# Side-chain swaps in a minibinder against an SMI1/KNR4 family protein

The target is an SMI1/KNR4 family protein from Bacillota, or possibly one domain of it. Its binding site spans strands, loops and helical residues, and mixes aromatic and aliphatic side chains with polar and charged ones.

Target sequence: MGLFDKFKQSKFEIKPFGKVKKEDIVKIEKLFDVILPNDYKKFLSNYNGGAVANNGFNEIHLDDVNGNINIDVLYGIHTGNSYSDIEYWTKEYAEDLLEKAIIIGDSLQHGFIVLICDGSNDGIYYYDDSYHFDTSNDESNVYLIADTFDEFWKSLNK

Starting 93-residue minibinder: EEKEEKLERLEKRYLRLFLIATNNPEAREILAQKLEKQKKKPSKKDSLFYKFLVIVLFYIAAFLQNDDYSPEEAIEILLFDFRSILKENAKEN

Computed backbone of the complex, before any changes:
């Protein structure tokens, strides 16, 4: 019907949750005792997360699970909806997460998108919290998507 | 034992869907689009997801229409319905 509907079907599309101040990002770093990568902090400053259009361009193939996931939501800071906030989900899963891991998004059917920033295993990961894929178990349910947030973001925004 | 843990993890995920979508209209739209675009012959995992999705969207609509309906009450009903679906799915196997 509308012109924007046609454009949405042709590319990766995200509706941002809004901008956030650097001070609020620093508060998240202090809360979780992490140092967030500069490329991810830039994304937070410009978008503060967002809801991703389900148009096929949000799909990622992961060889390690023999399947695909969708990037559906990227979480933000003080979005006005705590269930869209990094803080809520990272706290909720703190006992299950590796140290220095931050839940930054959601593949609603498949699991979480996690940022690890421990200095050794830095990257963007898929965390299969429900064991959706047959390869997942108590020993192995976290899968690398990209080495950096910029690489992750570029793979979606071709 | 392992079966029970997997069920708990699945329940937590679908409760998460309810919590996200209750407060995020864009997430509700994403979920509705996933249901609308479902294949005629979905996999067992996809079929289960669509069943839960119908229930999640139904209770979100009911919750939003009823000011006296607390989130805690909705969660209890959702968990009951999710467990019922999981039991039926196990019997079919």
């Amino acid at each position: 019907m509308g012109l924007f509907d046609k454009f949405k079907q042709s590319k990766f599309e995200i509706k941002p949750f809004g901008k956030v101040k650097k001070e609020d990002i620093v508060k998240i770093e202090k809360l979780f005792d992490v140092i967030l990568p500069n490329d991810y902090k830039k994304f937070l400053s410009n978008y503060n997360g967002g809801a991703v259009a389900n148009n096929g361009f949000n799909e990622i193939h992961l060889d390690d699970v023999n399947g695909n996931i969708n990037i559906d939501v990227l979480y933000g800071i003080h979005t006005g909806n705590s269930y869209s906030d990094i803080e809520y989900w990272t706290k909720e899963y703190a006992e299950d997460l590796l140290e220095k891991a931050i839940i930054i998004g959601d593949s609603l059917q498949h699991g979480f998108i996690v940022l690890i920033c421990d200095g050794s295993n830095d990257g963007i990961y898929y965390y299969d919290d429900s064991y959706h894929f047959d390869t997942s178990n108590d020993e192995s349910n976290v899968y690398l998507i990209a080495d950096t947030f910029d690489e992750f973001w570029k793979s979606l925004n071709k | 034992e392992e079966k029970e843990e997997k069920l708990e993890r699945l329940e937590k995920r679908y409760l998460r869907l309810f919590l996200i979508a209750t407060n995020n209209p864009e997430a509700r739209e994403i979920l509705a689009q996933k249901l609308e675009k479902q294949k005629k012959k979905p996999s067992k995992k996809d079929s289960l997801f669509y069943k839960f999705l119908v229930i999640v969207l139904f209770y979100i609509a009911a919750f939003l229409q009823n000011d006296d309906y607390s989130p805690e009450e909705a969660i209890e009903i959702l968990l009951f319905d999710f467990r019922s679906i999981l039991k039926e799915n196990a019997k079919e196997n």

All structures and outcomes here come from computation, and none from measurement. Each round applies one or more swaps to the parent, the best design so far.

## 1. R9Y

Binder Arg9, in helix 1, lies against target Ser130 and Tyr131, hydrogen bonding to Tyr131 and the Asp129 backbone. Swapping it for tyrosine leaves the prediction essentially unchanged, and the parent stays. Tyr9 keeps only the packing against target Tyr131, suggesting that those hydrogen bonds are dispensable.

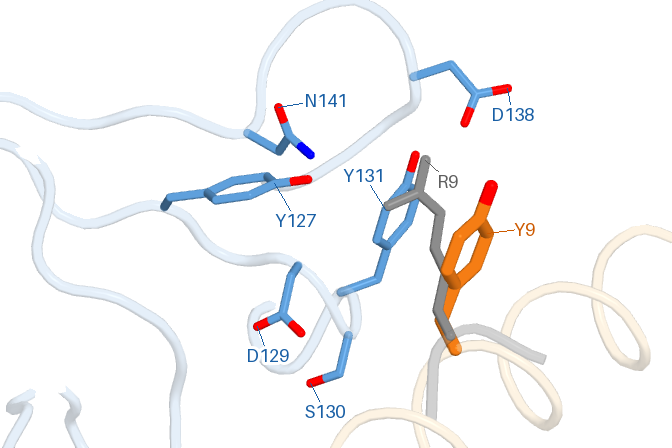
R9Y, with the old side chain gray, the new one orange, and target residues, including Asp129 and Tyr131, blue. Each close-up shows one of several predicted models, with close polar atoms joined by dashes; the text goes by what most predictions agree on, which may be fewer bonds.

## 2. A27L

Binder Ala27, in helix 2, has no lasting contact with the target. Leucine brings a large predicted gain and is carried forward. It reaches Ala51 and Val73 on the target's strands, probably filling a nonpolar space that a methyl group leaves empty.

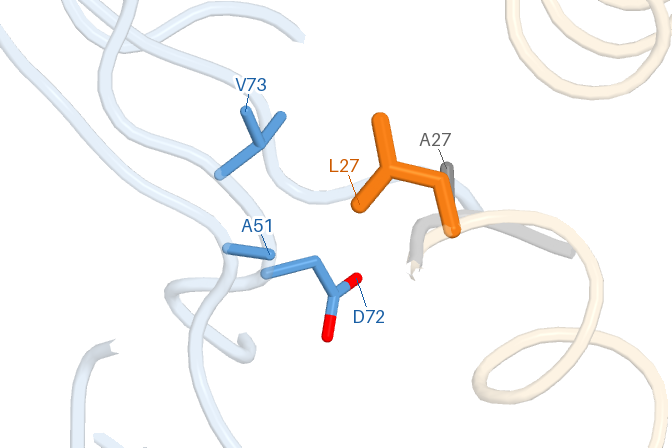
A27L beside target Ala51, Asp72 and Val73.

## 3. F49E

In binder helix 3, Phe49 rests against target Gln109. The glutamate variant comes out level and is not kept. Glu49 only grazes target Gln109 and His132, but binder Tyr14 and Gln38 gain hydrogen bonds to Gln109, which may compensate.

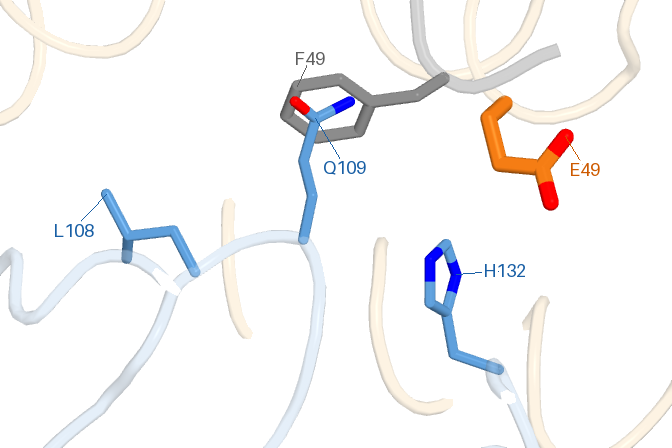
F49E with target Leu108, Gln109 and His132.

## 4. R13K

Binder Arg13, in helix 1, forms salt bridges with target Asp106 and Asp129 and hydrogen bonds to the backbone of Ser107, Leu108 and Gly111. Lysine makes no appreciable predicted difference, so the parent stands. The salt bridges go, but Lys13 bonds to the target backbone from Leu108 to His110, apparently an adequate alternative for a cationic side chain.

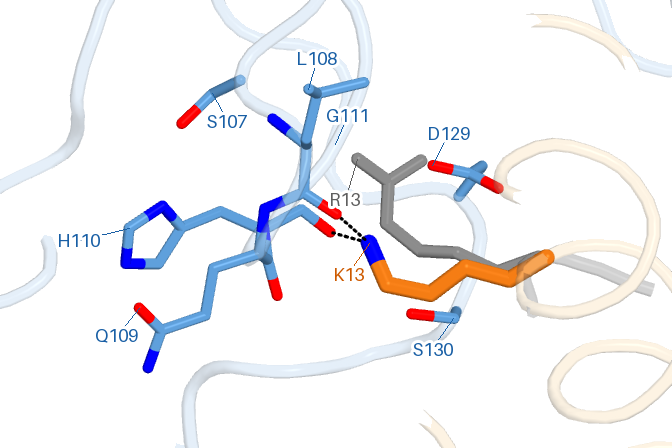
R13K near target Leu108, Gln109, His110 and Asp129.

## 5. L19F

Leu19, in binder helix 1, leans on target Tyr83. Phenylalanine gives neither a predicted gain nor a loss and is set aside. It meets the same tyrosine, so the ring seems to add little; binder Arg16 meanwhile loses its salt bridge to target Asp129.

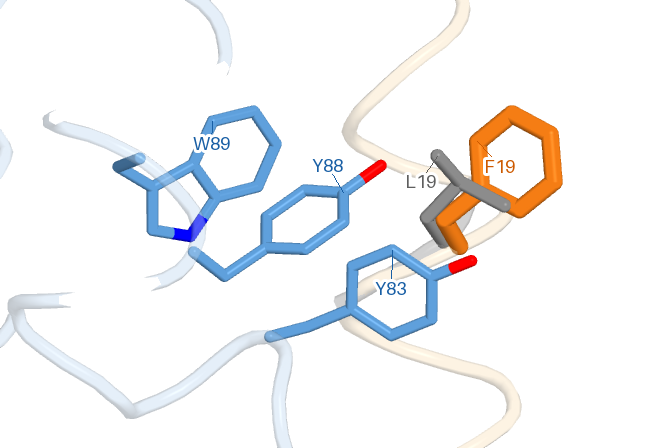
L19F beside target Tyr83, Tyr88 and Trp89.

## 6. R13Y, R16L and I20Y

In binder helix 1, Arg13 and Arg16 both pair with target Asp106 and Asp129. Arg16 also lies against target Trp89 and Phe112, and binder Ile20 touches Trp89. The variant comes out far behind in the prediction and is dropped. It cannot be placed reliably on the target. Removing both positive charges from the aspartates is a plausible cause, as is crowding by Tyr20, but the swaps cannot be separated.

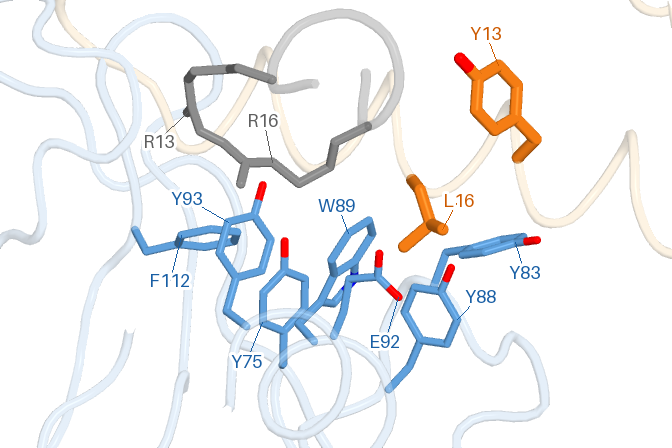
R13Y and R16L superimposed on the parent's pose, near target Trp89, Tyr93 and Phe112.

## 7. R9K and R13K

Binder Arg9 contacts the target loop from Asp129 to Tyr131, while binder Arg13 pairs with target Asp106 and Asp129. With lysine at both positions, the design comes out ahead in the prediction and becomes the parent. Lys9 hydrogen bonds to target Tyr131, and Lys13 to the backbone of target Gln109 and His110. Since R13K alone is neutral, R9K appears to matter, by itself or in combination, though the contacts do not show why.

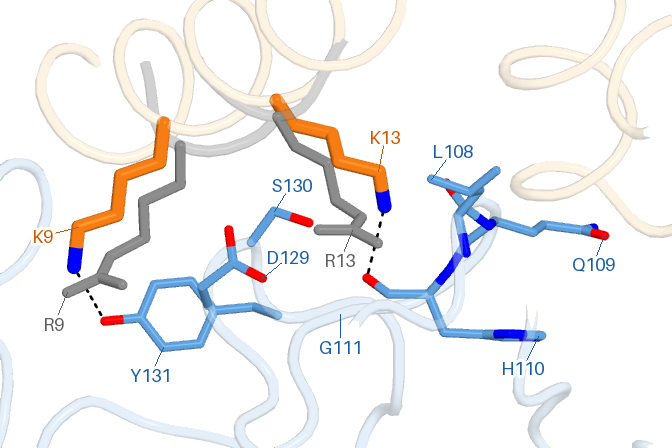
R9K and R13K with target Gln109, His110, Ser130 and Tyr131.

## 8. L7I, I20V and P71L

Binder Ile20 touches target Trp89; Leu7 in binder helix 1 and Pro71 in helix 4 make no persistent contact. The result is a predicted gain, and all three swaps are kept. Val20 nestles among target Tyr75, Trp89 and Leu108, Leu71 brushes target Tyr83, and Ile7 stays off the interface. The smaller valine may seat the helix better on this hydrophobic patch, although its contribution is not isolated.

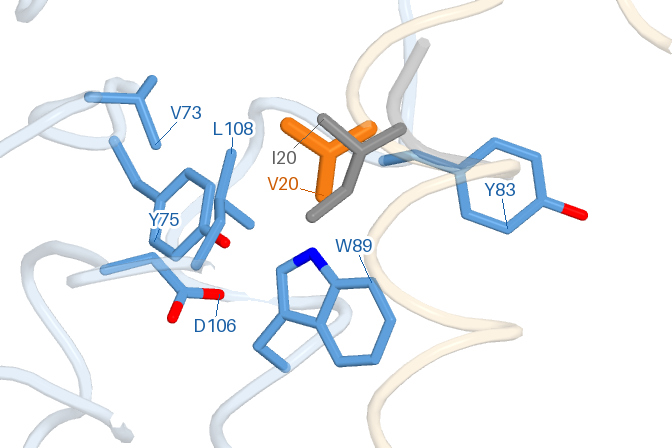
I20V among target Tyr75, Trp89 and Leu108.

## 9. L27Y

Binder Leu27 now sits against target Asp72 and Leu108. A large predicted loss follows the swap to tyrosine, so leucine stays. Tyr27 touches target Val73 and Leu108 and hydrogen bonds to Ser84, while binder Val20 loses target Tyr75. The bulky, polar-tipped ring probably disturbs neighbouring packing more than its hydrogen bond repays.

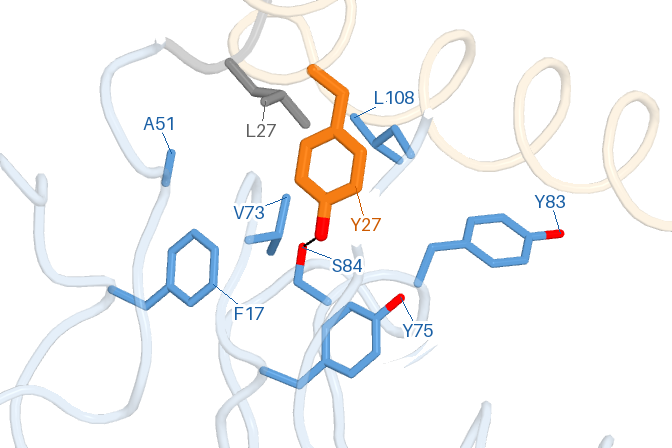
L27Y with target Val73, Ser84 and Leu108.

## 10. L19I, V20N and F49A

Binder Leu19 and Phe49 touch target Tyr83 and Gln109, respectively, and binder Val20 meets target Tyr75, Trp89 and Leu108. This combination falls far behind in the prediction and is discarded. Ile19 keeps its partner, Asn20 retains only Leu108, and Ala49 loses contact. A polar amide on the hydrophobic patch is the likeliest cause, given that positions 19 and 49 tolerate other swaps.

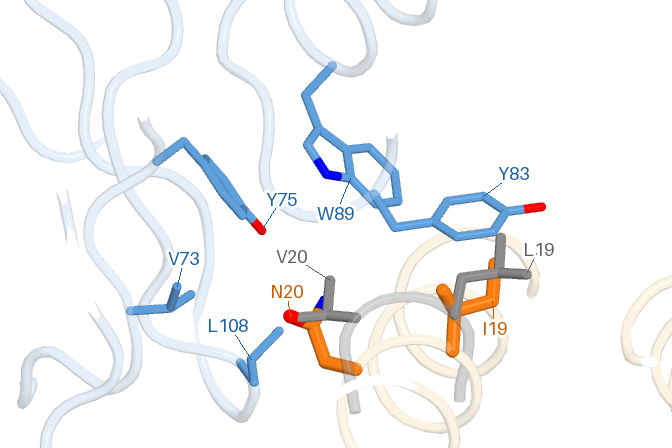
V20N and L19I near target Tyr75, Tyr83, Trp89 and Leu108.

## 11. A21T and E26D

Ala21, in binder helix 1, has no stable target partner, and Glu26, in helix 2, touches target Lys15. The prediction hardly moves, and neither swap is kept. Thr21 remains out of contact and Asp26 still meets the lysine, as might be expected when the negative charge is preserved.

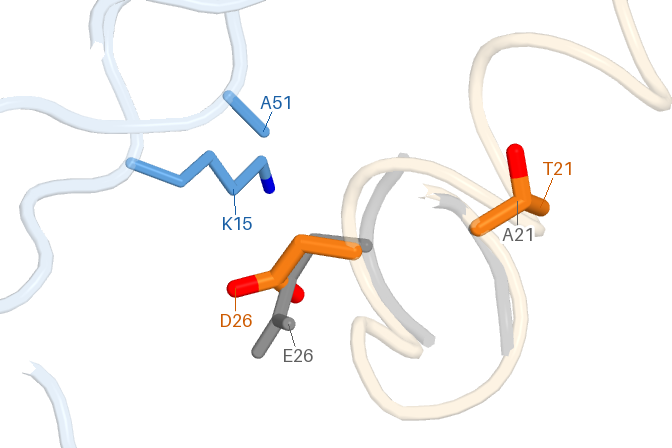
E26D and A21T with target Lys15 and Ala51.

## 12. K9P, L27R and F49Y

Binder Lys9 lies along target Ser130 and Tyr131, Leu27 against target Asp72 and Leu108, and Phe49 against target Gln109. The swaps produce a large predicted loss, leaving the parent in place. No dependable binding arrangement emerges. Proline may disrupt helix 1, and arginine may bury a charge in a largely nonpolar space; neither is tested alone.

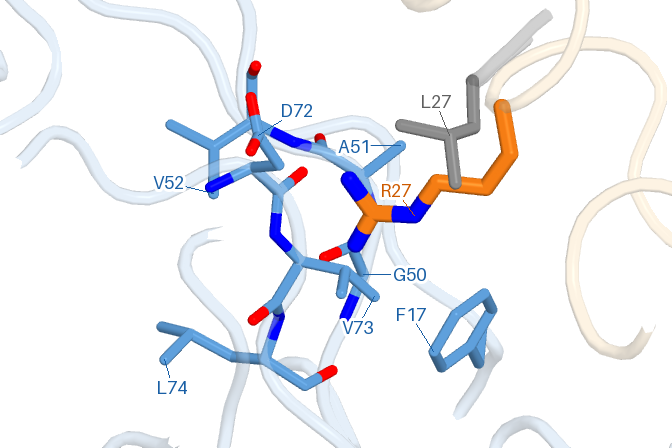
L27R overlaid on the parent's pose, near target Ala51, Asp72 and Val73.

## 13. K12R, L17I and F49I

In binder helix 1, Lys12 touches target Tyr93 and Leu17 touches target Leu108; binder Phe49 meets target Gln109. The variant roughly ties in the prediction and is not adopted. Arg12 adds a salt bridge to target Asp96 and a hydrogen bond to the Glu92 backbone, Ile17 keeps its partner, and Ile49 only skims target His132. Lost contacts, including those of binder Asp46 and Phe49 with Gln109, may offset the additions.

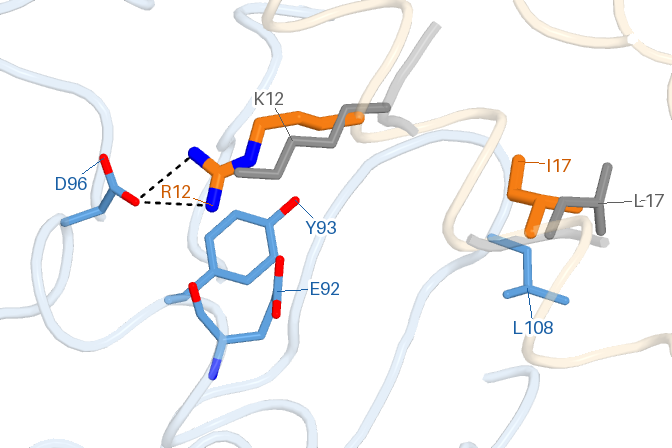
K12R and L17I with target Glu92, Tyr93, Asp96 and Leu108.

## 14. K12R and D67P

Binder Lys12 rests on target Tyr93, while Asp67 occupies a binder loop without sustained target contact. The predicted outcome is about even, and the parent continues. Arg12 again engages target Glu92 and Asp96, and Pro67 stays clear. These polar bonds may yield little once competition with water is considered.

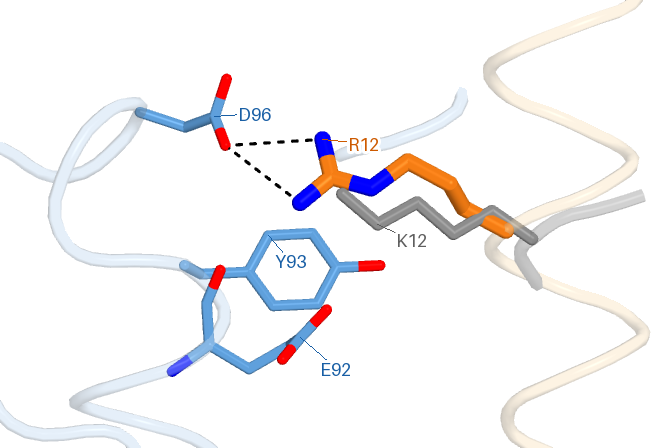
K12R beside target Glu92, Tyr93 and Asp96.

## 15. K12R and I75Y

The swap at binder Lys12, next to target Tyr93, is paired with one at Ile75, off the interface in binder helix 4. The pair comes out behind in the prediction and is not retained. Arg12 bonds to target Glu92, Tyr93 and Asp96, while binder Tyr75 finds no target partner. Because the other K12R variants are neutral, suspicion falls on I75Y, which may upset the binder's internal packing.

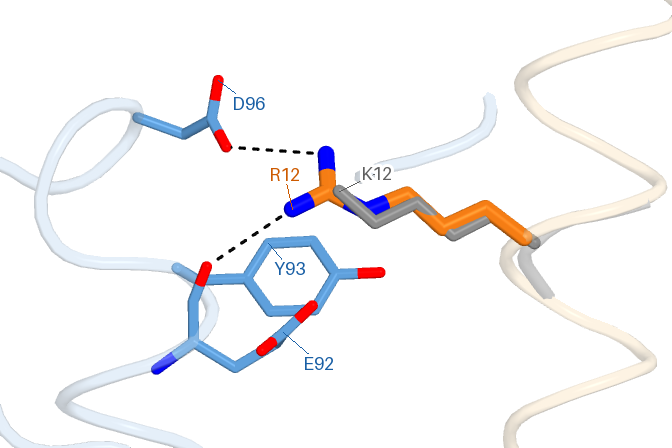
K12R with target Glu92, Tyr93 and Asp96.

## 16. L17W, N23F and L27F

Binder Leu17 and Leu27 both touch target Leu108, Leu27 also meets target Asp72, and Asn23, in a binder loop, grazes target Asn81. The predicted loss is large, and the swaps are discarded. Trp17 bonds to the target Leu108 backbone, Phe23 meets target Asn81 and Tyr83, and Phe27 adds target Val73. However, binder Val20 loses target Tyr75 and Leu108, suggesting that the combined bulk props helix 1 away from the patch.

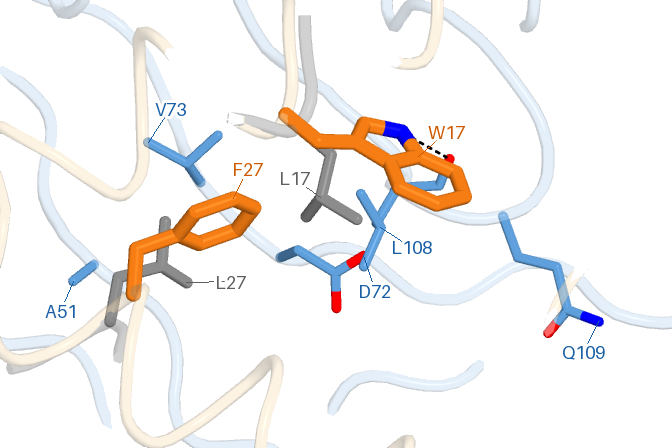
L27F and L17W near target Asp72, Val73 and Leu108.

## The resulting design and what the target favors

The best design is the one from round 8, carrying L7I, R9K, R13K, I20V, A27L and P71L. It comes out far ahead of the start in the prediction, with a confidently modelled interface.

Final sequence: EEKEEKIEKLEKKYLRLFLVATNNPELREILAQKLEKQKKKPSKKDSLFYKFLVIVLFYIAAFLQNDDYSLEEAIEILLFDFRSILKENAKEN

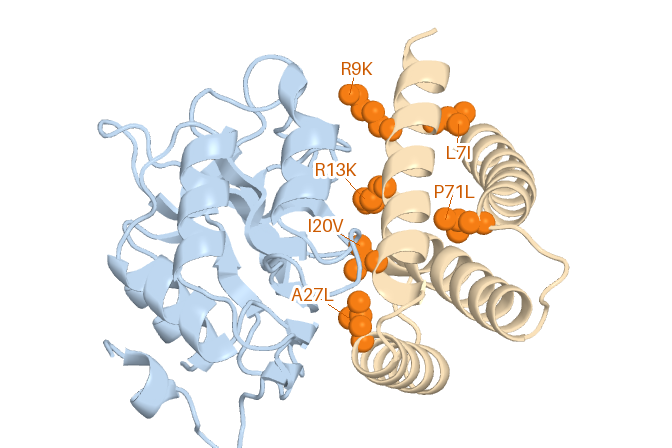
The final complex, with the target pale blue, the binder pale orange, and side chains that differ from the start as orange spheres.

The predictions favor modestly sized aliphatic side chains at the hydrophobic centre: binder Val20 against target Tyr75, Trp89 and Leu108, with binder Leu17 and Leu27 also on Leu108. Leucine at position 27 has the clearest support, as both alanine and tyrosine fare far worse.

Alongside, the favored design keeps positive charges. Binder Arg16, never varied alone, pairs with target Asp106 and Asp129, and lysines at binder positions 9 and 13 together suit the target loops. Binder positions 12, 19, 26 and 49 appear more permissive.

The predictions argue against tyrosine at binder position 27 and, less directly, against other bulky or charged groups there, a polar residue at 20, loss of the charges at 13 and 16, proline in helix 1, and tyrosine at binder position 75. Overall, they favor a close fit at the centre over extra polar bonds at the edge.